Editing a nanobody against a PaaI family thioesterase

The target was a PaaI family thioesterase: MTDVPETPINMPNHDRPDVEAALAAAGWRRLNGGTFMNHIGPLWTTKDEADWRYGLQADARHLNPAGQVHGGVLQTLIDHVLSLVAWRAVDRRACITLHTDSQFLSGVSSGEFIEAHATETHRTRGMIFMRGSLAVGTRPVLHAQGIFKILSDRNGDNARHITPSV

The starting nanobody, numbered sequentially rather than by an antibody scheme, was: QVQLQESGGGSVQAGGSLRLSCVASGSISDLKLVDWYRQAPGKQRELVAGIDKDGITDYGDFVKGRFTISRDNAKNTVYLQMDSLKPEDTAVYYCAAQSSEDPFSPDVYWGHGTQVTVSS

Co-folded model of the target and the binder:
């Protein structure tokens, strides 16, 4: 490595054809998670009978200066997954984050696959309560809890832009 | 930009079958999820079935084995095969589509609905 490169610094390429092929062979597919999640993604998903599962392949883009996956990346991942599972549980009604808390249990290195899990713990008419976790294999990485507001559709009856009622 | 048109609704006796179609027009290359919803008078709209770009399906609990969602990408069409219909299935059925599976996405495109009536 030189201290002053003569060519433009190449951004690490998060596209890893060998990793993508291995994930696809194991039944995972890329999920379009929207704007921000796609920047740290791709987010991976699979459906095991009735259970949706999610994951993120860690790479150099995700690292803090100490070479570990940044806590903000882990928080983004779990917030998004909690929201996805909540959204599926409430008939695809939009859900917005009111509160999350997280306990960071172990670090993650580049090249590791972070699997995310989430489950509903309680629901009211207007809120859904979630619990989630991140792990690499059997190693726990993060535990989290979240509270989400379930949005209702009170707008008119225009078929092109009606949000679903709650 | 996306427009959805449902067809195939109608009246049928209990135990009968109907096949609903949802044809998408406009720029549909980004559609990741297409759903069928239904709404009976005075009731909340509820998810009947969904199918994503890769053909993975999801069903409302009340459907359990009676309805089948499918997708024909060449025709830009999503189908809902409804078998063993009951009077409780009487509702307006709506097709809806999203360009992402983002739970915060504001871009849900809705069809105008098709009436399904099941008489006893």
């Amino acid at each position: 490595m030189t201290d002053v490169p003569e060519t433009p610094i190449n951004m690490p390429n998060h596209d890893r054809p060998d990793v993508e092929a291995a994930l696809a062979a194991a039944g995972w597919r890329r999920l379009n998670g929207g704007t921000f999640m796609n920047h740290i993604g791709p987010l991976w998903t699979t459906k095991d009978e009735a259970d949706w599962r999610y994951g993120l392949q860690a790479d150099a883009r995700h690292l803090n200066p100490a070479g570990q996956v940044h806590g903000g990346v882990l928080q983004t991942l779990i917030d998004h997954v909690l929201s996805l599972v909540a959204w599926r549980a409430v008939d695809r009604r939009a859900c917005i984050t009111l509160h999350t808390d997280s306990q960071f249990l172990s670090g993650v290195s580049s090249g590791e696959f972070i699997e995310a899990h989430a489950t509903e713990t309680h629901r009211t008419r207007g809120m859904i309560f979630m619990r989630g976790s991140l792990a690499v294999g059997t190693r726990p990485v993060l535990h989290a809890q979240g509270i989400f507001k379930i949005l209702s559709d009170r707008n008119g009856d225009n078929a092109r832009h009606i949000t679903p009622s709650v | 930009q996306v427009q959805l048109q449902e067809s195939g609704g109608g009246s049928v006796q209990a135990g009968g079958s109907l096949r609903l179609s949802c044809v998408a027009s406009g720029s549909i290359s980004d559609l990741k999820l297409v759903d069928w919803y239904r709404q009976a008078p005075g009731k909340q709209r509820e998810l009947v079935a969904g199918i994503d770009k890769d053909g993975i399906t999801d069903y409302g609990d009340f459907v359990k084995g009676r309805f089948t969602i499918s997708r024909d990408n060449a025709k830009n069409t999503v189908y809902l095969q409804m078998d063993s219909l009951k009077p409780e299935d009487t509702a307006v059925y709506y097709c809806a589509a999203q360009s992402s599976e983002d739970p915060f996405s504001p871009d849900v495109y809705w069809g105008h609905g098709t009436q399904v009536t099941v008489s006893s």

All structures and outcomes here were predicted by computer, and none was measured in an experiment.

The first candidate carried Leu33Val/Asp54Tyr/Ser100Asn/Glu101Trp. Binder Leu33 had rested on target Trp87 and Arg92, Asp54 had paired with target Arg29, and Ser100 had made only glancing contact. Binder Glu101 had formed salt bridges to target Arg29 and Arg88. Computed binding went down sharply, and no reliable pose emerged. Removing acids from an arginine-rich surface may have contributed.

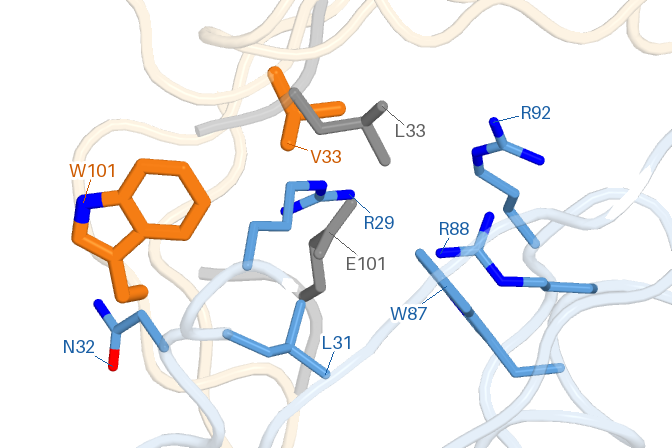
Glu101Trp and Leu33Val laid onto the earlier pose, with old side chains gray, new ones orange, and target residues including Arg29, Trp87, Arg88 and Arg92 blue. In every panel, a dashed line is a polar contact in that particular model; only those that persist from model to model count as bonds in the text.

Next came Thr57Leu/Ser99Gly/Pro103Ala/Phe104Tyr. The backbone of binder Thr57 had bonded to target Lys47, while Ser99 had no steady partner. Binder Pro103 had sat against target Ser83, Leu84 and Trp87, with Phe104 also on that serine. Computed binding again went far down. The nanobody could not be placed with confidence, leaving the cause unclear.

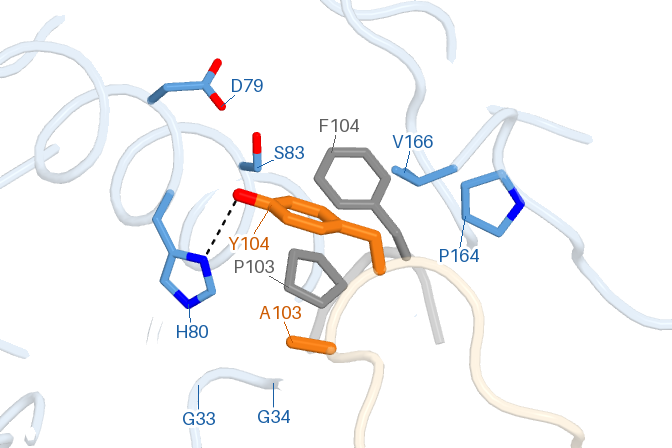
Phe104Tyr and Pro103Ala, with target Asp79, His80 and Ser83.

Asp102Ala changed a residue in the binder's CDR3 loop that had only brushed target Gly33, Gly34 and His80. Computed binding went up, making this the incumbent, or best design so far. The alanine settled on target Gly33, the pose shifted, and binder Tyr37 gained a hydrogen bond to the backbone of target Asp91. In this setting, alanine probably fitted better than a charge with no partner.

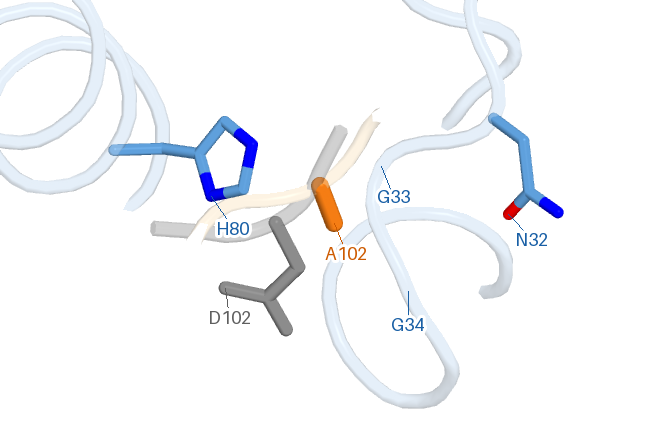
Asp102Ala, with target Gly33, Gly34 and His80.

In Asp54Asn/Phe104Ile, the old aspartate had formed a salt bridge with target Arg29, and the phenylalanine had lain on target Ala94 and Cys95. Computed binding went down. The asparagine still touched that arginine without pairing charges, and the isoleucine met target Ile96 in a shifted pose. Either edit could have been responsible.

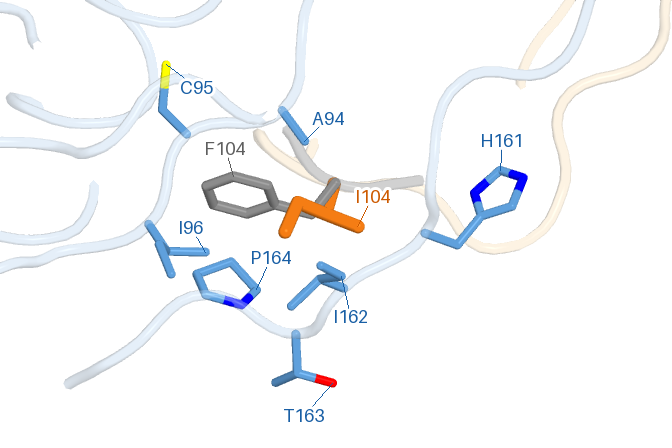
Phe104Ile, with target Ala94, Cys95 and Ile96.

Gly50Gln/Pro106Tyr enlarged a CDR2 glycine that had grazed target Arg92 and a CDR3 proline with no lasting contact. Computed binding went down steeply, with no dependable pose. Crowding at the glycine's position or a change in loop shape were possible causes.

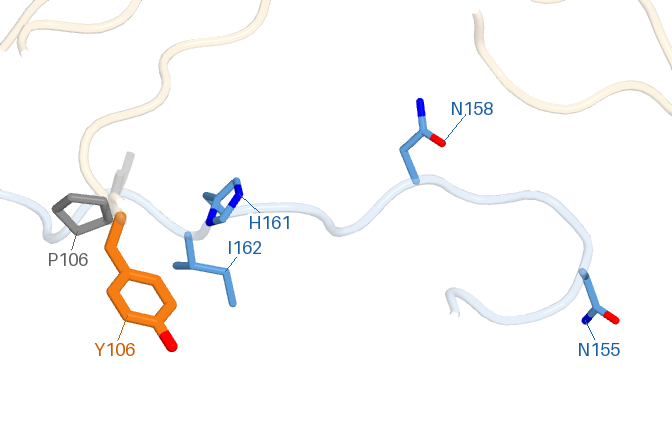
Pro106Tyr, with target Asn155, Asn158 and His161.

Gln98Arg/Ala102Asp replaced a glutamine that had hydrogen-bonded to target Arg154 and reverted the alanine lying on target Gly33. Computed binding went up, and both edits were carried forward. Binder Arg98 lay against target Arg92 and bonded to its backbone. As the pose moved, binder Pro103 gained a backbone hydrogen bond with target Cys95. Since aspartate at 102 had earlier done worse than alanine, the arginine was the likelier source of the gain, perhaps through its long reach.

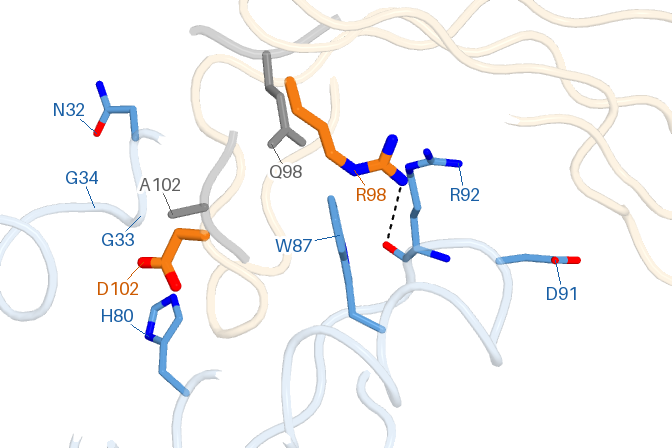
Ala102Asp and Gln98Arg, with target Gly33, His80, Trp87 and Arg92.

Asp54Asn/Phe104Ile was then applied to this incumbent, where the aspartate touched target Arg29 and the phenylalanine spanned target His80, Ser83 and Ile96. Once more, computed binding went down. The asparagine stayed on target Arg29, but the isoleucine kept only target Ile96, and binder Pro106 lost its backbone bond to target Arg154. A less well seated CDR3 may explain the drop.

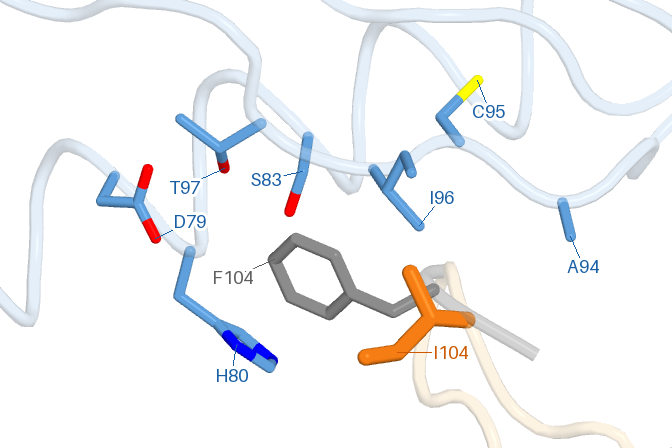
Phe104Ile, with target His80, Ser83 and Ile96.

Arg98Gln/Tyr109Phe altered the arginine bonded to the backbone of target Arg92 and a tyrosine resting on target Gly156 and Asp157. Computed binding went down by a wide margin. The glutamine merely skimmed target Trp87, the phenylalanine found no steady partner, and the pose moved. This fitted an important role for binder Arg98, although the second edit may have shared the blame.

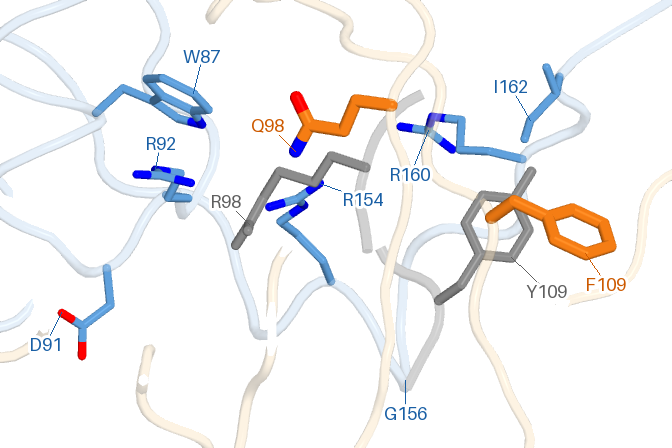
Arg98Gln and Tyr109Phe, with target Trp87, Arg92 and Gly156.

The single edit Glu101Ala shortened a side chain that had leaned on target Leu31 and Trp87. Computed binding went down. The alanine scarcely reached target Leu84 and Trp87, and binder Arg98 and Phe104 also lost some packing. In this pose, the glutamate's carbon chain probably filled space that a methyl group could not.

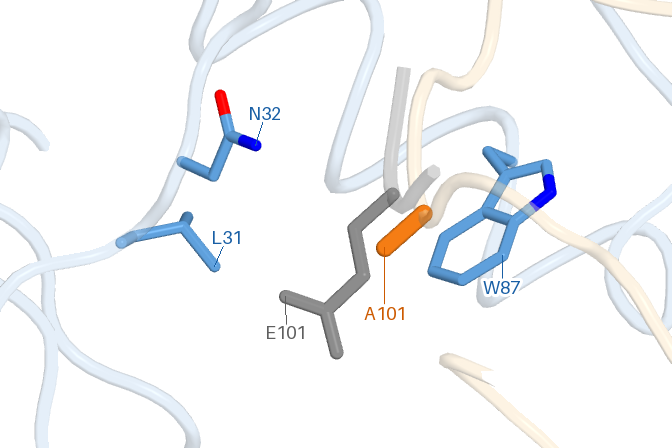
Glu101Ala, with target Leu31, Asn32 and Trp87.

Another candidate combined Lys32Glu/Glu101Pro/Phe104Pro/Pro106Arg. The lysine had lacked a steady contact, the glutamate had touched target Leu31 and Trp87, and the phenylalanine had covered target His80, Ser83 and Ile96. The proline had shared a backbone bond with target Arg154. Computed binding went down heavily. Binder Glu32 bonded to target Asn32, but the new prolines hardly met the target, Arg106 found no partner, and Pro103 lost its bond to target Cys95. Proline restricts the backbone, so the additions may have distorted CDR3.

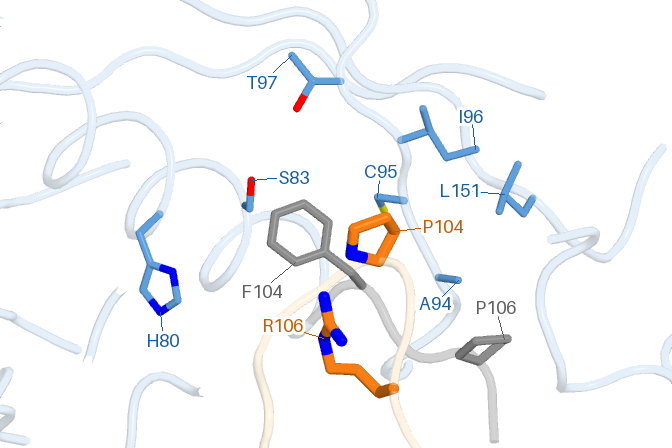
Phe104Pro and Pro106Arg, with target His80, Ala94, Ile96 and Leu151.

Arg98Leu/Pro103His replaced the arginine lying on target Arg92 and the proline nestled among target His80, Ser83, Leu84 and Trp87. Computed binding went a long way down. The histidine kept those neighbors and bonded to the serine, but the backbone bond to target Cys95 disappeared. Leucine, whose side chain cannot hydrogen-bond, lost target Arg92. Packing alone apparently could not replace bonds to the target's backbone.

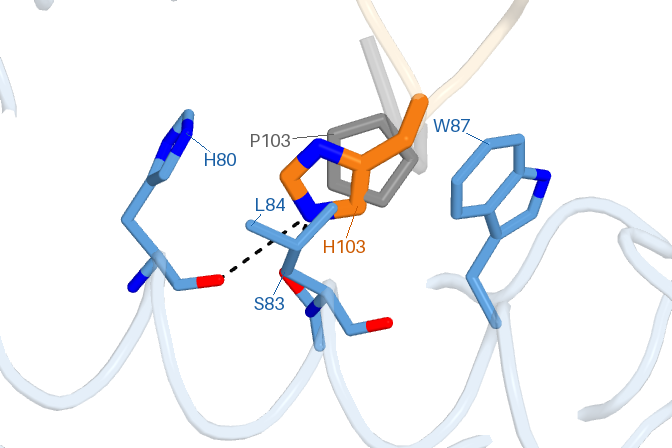
Pro103His, with target His80, Ser83, Leu84 and Trp87.

Lys32Glu/Phe104Ser revisited the unengaged CDR1 lysine and the ring on target His80, Ser83 and Ile96. Computed binding went up, giving a new incumbent. Binder Glu32 pressed against target Asn32 and bonded to its backbone, while Ser104 made little contact. In the shifted pose, binder Ser99 and Ser100 also engaged that asparagine, and Arg98 reached target Trp87, though bonds to target Arg154 were lost. The acid may have suited this basic surface, and the smaller serine may have let the loop resettle, but neither edit was tested alone.

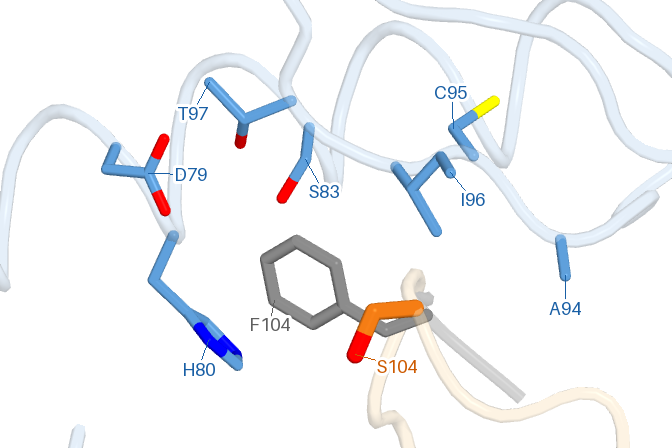
Phe104Ser, with target His80, Ser83, Ala94, Cys95 and Ile96.

Leu33Met/Thr57Pro/Asp102His/Tyr109Val followed. The leucine had contacted target Trp87 and Arg92, the threonine backbone target Lys47, and the tyrosine target His161, while the aspartate had made only faint contact. Computed binding went down. The proline kept the backbone bond and the histidine lay on target Gly33 and Gly34, but the methionine lost target Trp87 and the valine had no steady contact. Those packing losses plausibly outweighed the gains.

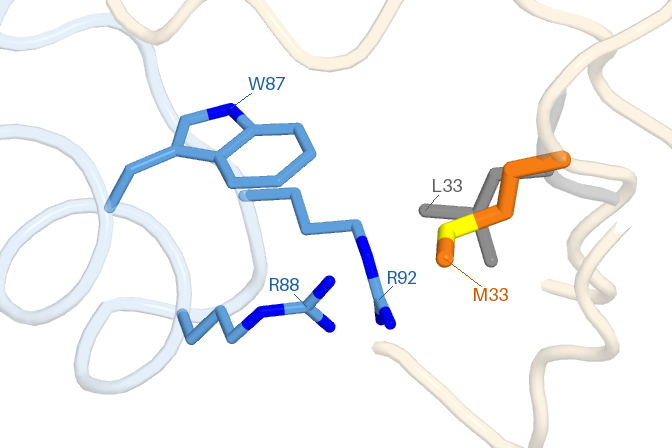
Leu33Met, with target Trp87, Arg88 and Arg92.

Ser100Thr/Pro106Arg changed a serine on target Asn32 and a proline that by now only grazed target Ala94. Computed binding held about level, and the incumbent stayed. The threonine added target Gly34, while the arginine lay along target Leu151 and Arg154 and bonded to the backbone of target Ser152. Repulsion between the neighboring arginines may have offset these contacts.

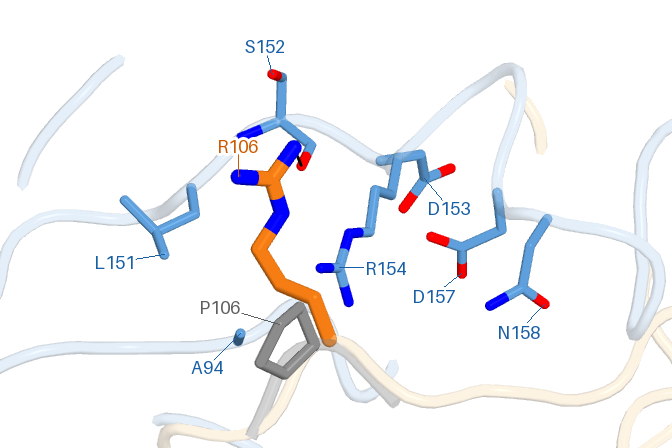
Pro106Arg, with target Leu151, Ser152 and Arg154.

Asp35Glu/Asp52Arg edited aspartates that had formed salt bridges with target Arg92 and Arg29, respectively. Computed binding was essentially unchanged, so neither edit was kept. Binder Glu35 preserved its bridge. Binder Arg52 instead bonded to the backbone of target Arg30 and rested on target Trp52, close to the like charge of target Arg88. With bonds to target Asp91 also gone, gains and losses seemed to cancel.

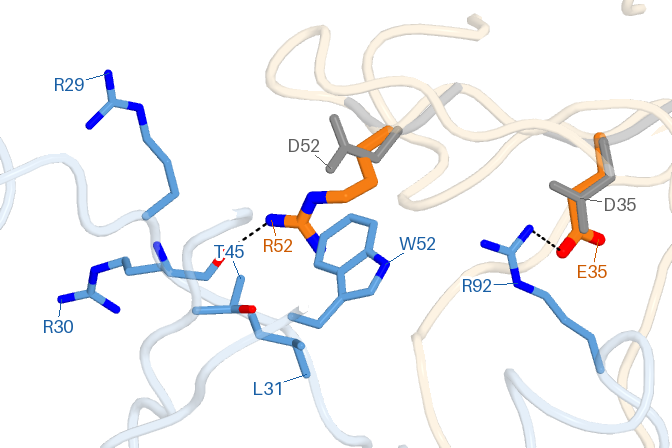
Asp52Arg and Asp35Glu, with target Arg29, Arg30, Trp52 and Arg92.

In Leu33Ile/Ser104Ile/Ser105Trp/Pro106Leu, the original leucine had sat on target Trp87 and Arg92, and the CDR3 residues had lightly touched the area around target Ala94. Computed binding went down sharply. The pose changed, putting binder Ile104 on target Leu31 and binder Trp105 on target His80, Leu84 and Trp87, while binder Ile33 barely reached the leucine's partners. The bulky tryptophan may have competed for the site used by binder Pro103.

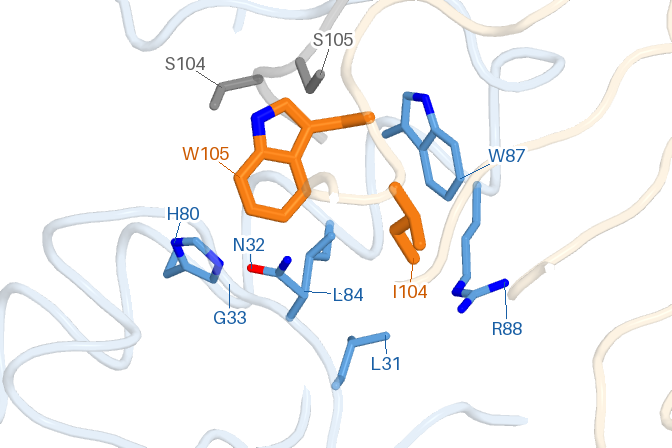
Ser105Trp and Ser104Ile, with the old binder laid onto the new pose beside target Leu31, His80, Leu84 and Trp87.

Asp102Ser/Val108His exchanged the aspartate skirting target Gly33, Gly34 and His80 and a valine whose backbone had bonded to target Asn158. Computed binding went down. The serine hardly touched the target, the histidine held no steady contact, and binder Tyr37 lost its bond to target Asp91. The missing hydrogen bonds were a plausible cause.

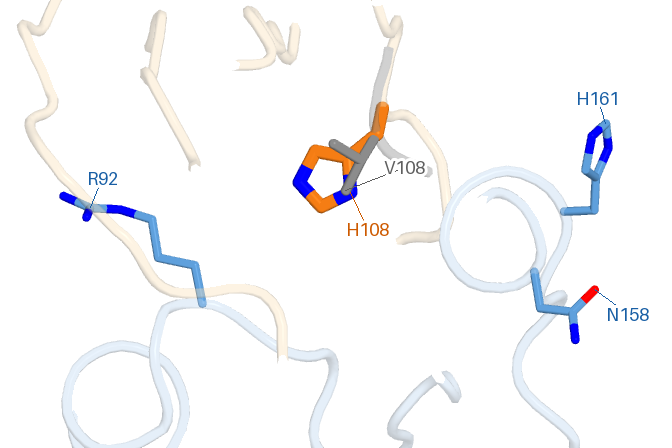
Val108His, with target Arg92, Asn158 and His161.

Asp52Tyr/Ser99Lys/Glu101Ala/Pro106Arg spanned CDR2 and CDR3. The aspartate had paired with target Arg29, the serine backbone had bonded to target Asn32, and the proline had brushed target Ala94. The glutamate had paired with target Arg88 while touching target Leu31, Asn32 and Trp87. Computed binding went up, and this candidate became the incumbent.

Binder Tyr52 lay against target Leu31 and Trp52 and hydrogen-bonded to target Arg92. Binder Lys99 and Ala101 kept the backbone bonds to target Asn32, and this time the alanine retained the packing too. Binder Arg106 again reached target Leu151, Ser152 and Arg154. The tyrosine's ring and hydroxyl plausibly suited a patch that is both nonpolar and charged, but no candidate isolated its effect.

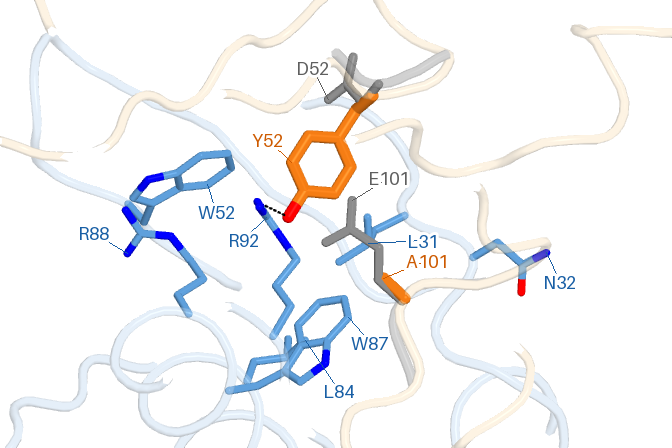
Glu101Ala and Asp52Tyr, with target Leu31, Trp52, Trp87 and Arg92.

That candidate was the best overall, with computed binding far above the start. It carried Lys32Glu/Asp52Tyr/Gln98Arg/Ser99Lys/Glu101Ala/Phe104Ser/Pro106Arg, and its sequence was: QVQLQESGGGSVQAGGSLRLSCVASGSISDLELVDWYRQAPGKQRELVAGIYKDGITDYGDFVKGRFTISRDNAKNTVYLQMDSLKPEDTAVYYCAARKSADPSSRDVYWGHGTQVTVSS

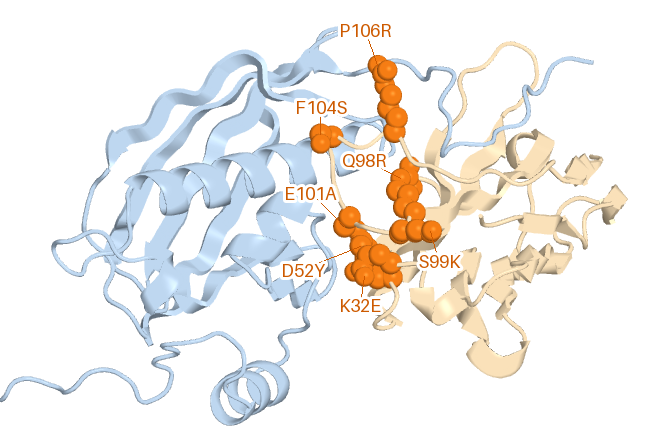
The final complex, with the target pale blue, the binder pale orange, and side chains that differ from the start as orange spheres.

The predictions favor a binder that covers the target's Leu31 and Trp87, answers its basic residues with acids, and hydrogen-bonds to its exposed backbone. Binder Asp35 and Asp58 supply the salt bridges, between them engaging target Lys47, Arg88 and Arg92. Packing comes from binder Leu33 on target Trp87 and Arg92, binder Tyr52 and Ile56 on target Trp52, and binder Pro103 against the target helix from His80 to Trp87. Binder Glu32 and the backbone at 99 and 101 hold target Asn32, while framework Tyr37 and Leu47 hold target Asp91. At binder position 98, the predictions favor a long hydrogen-bond donor, arginine, even beside the positive charge of target Arg92.

Other preferences depend on context. In the binder, Ala101 lowered computed binding alone yet belonged to the best design, and Arg106 appeared in candidates that fell, held level and rose. At binder position 104, small serine was part of a gain, whereas isoleucine, tyrosine and proline appeared only in losses. The predictions argue against replacing binder Leu33, Arg98 or Pro103, adding prolines to CDR3, or loading positions 104 to 106 with bulky nonpolar side chains, though each of these warnings rests on candidates with several edits.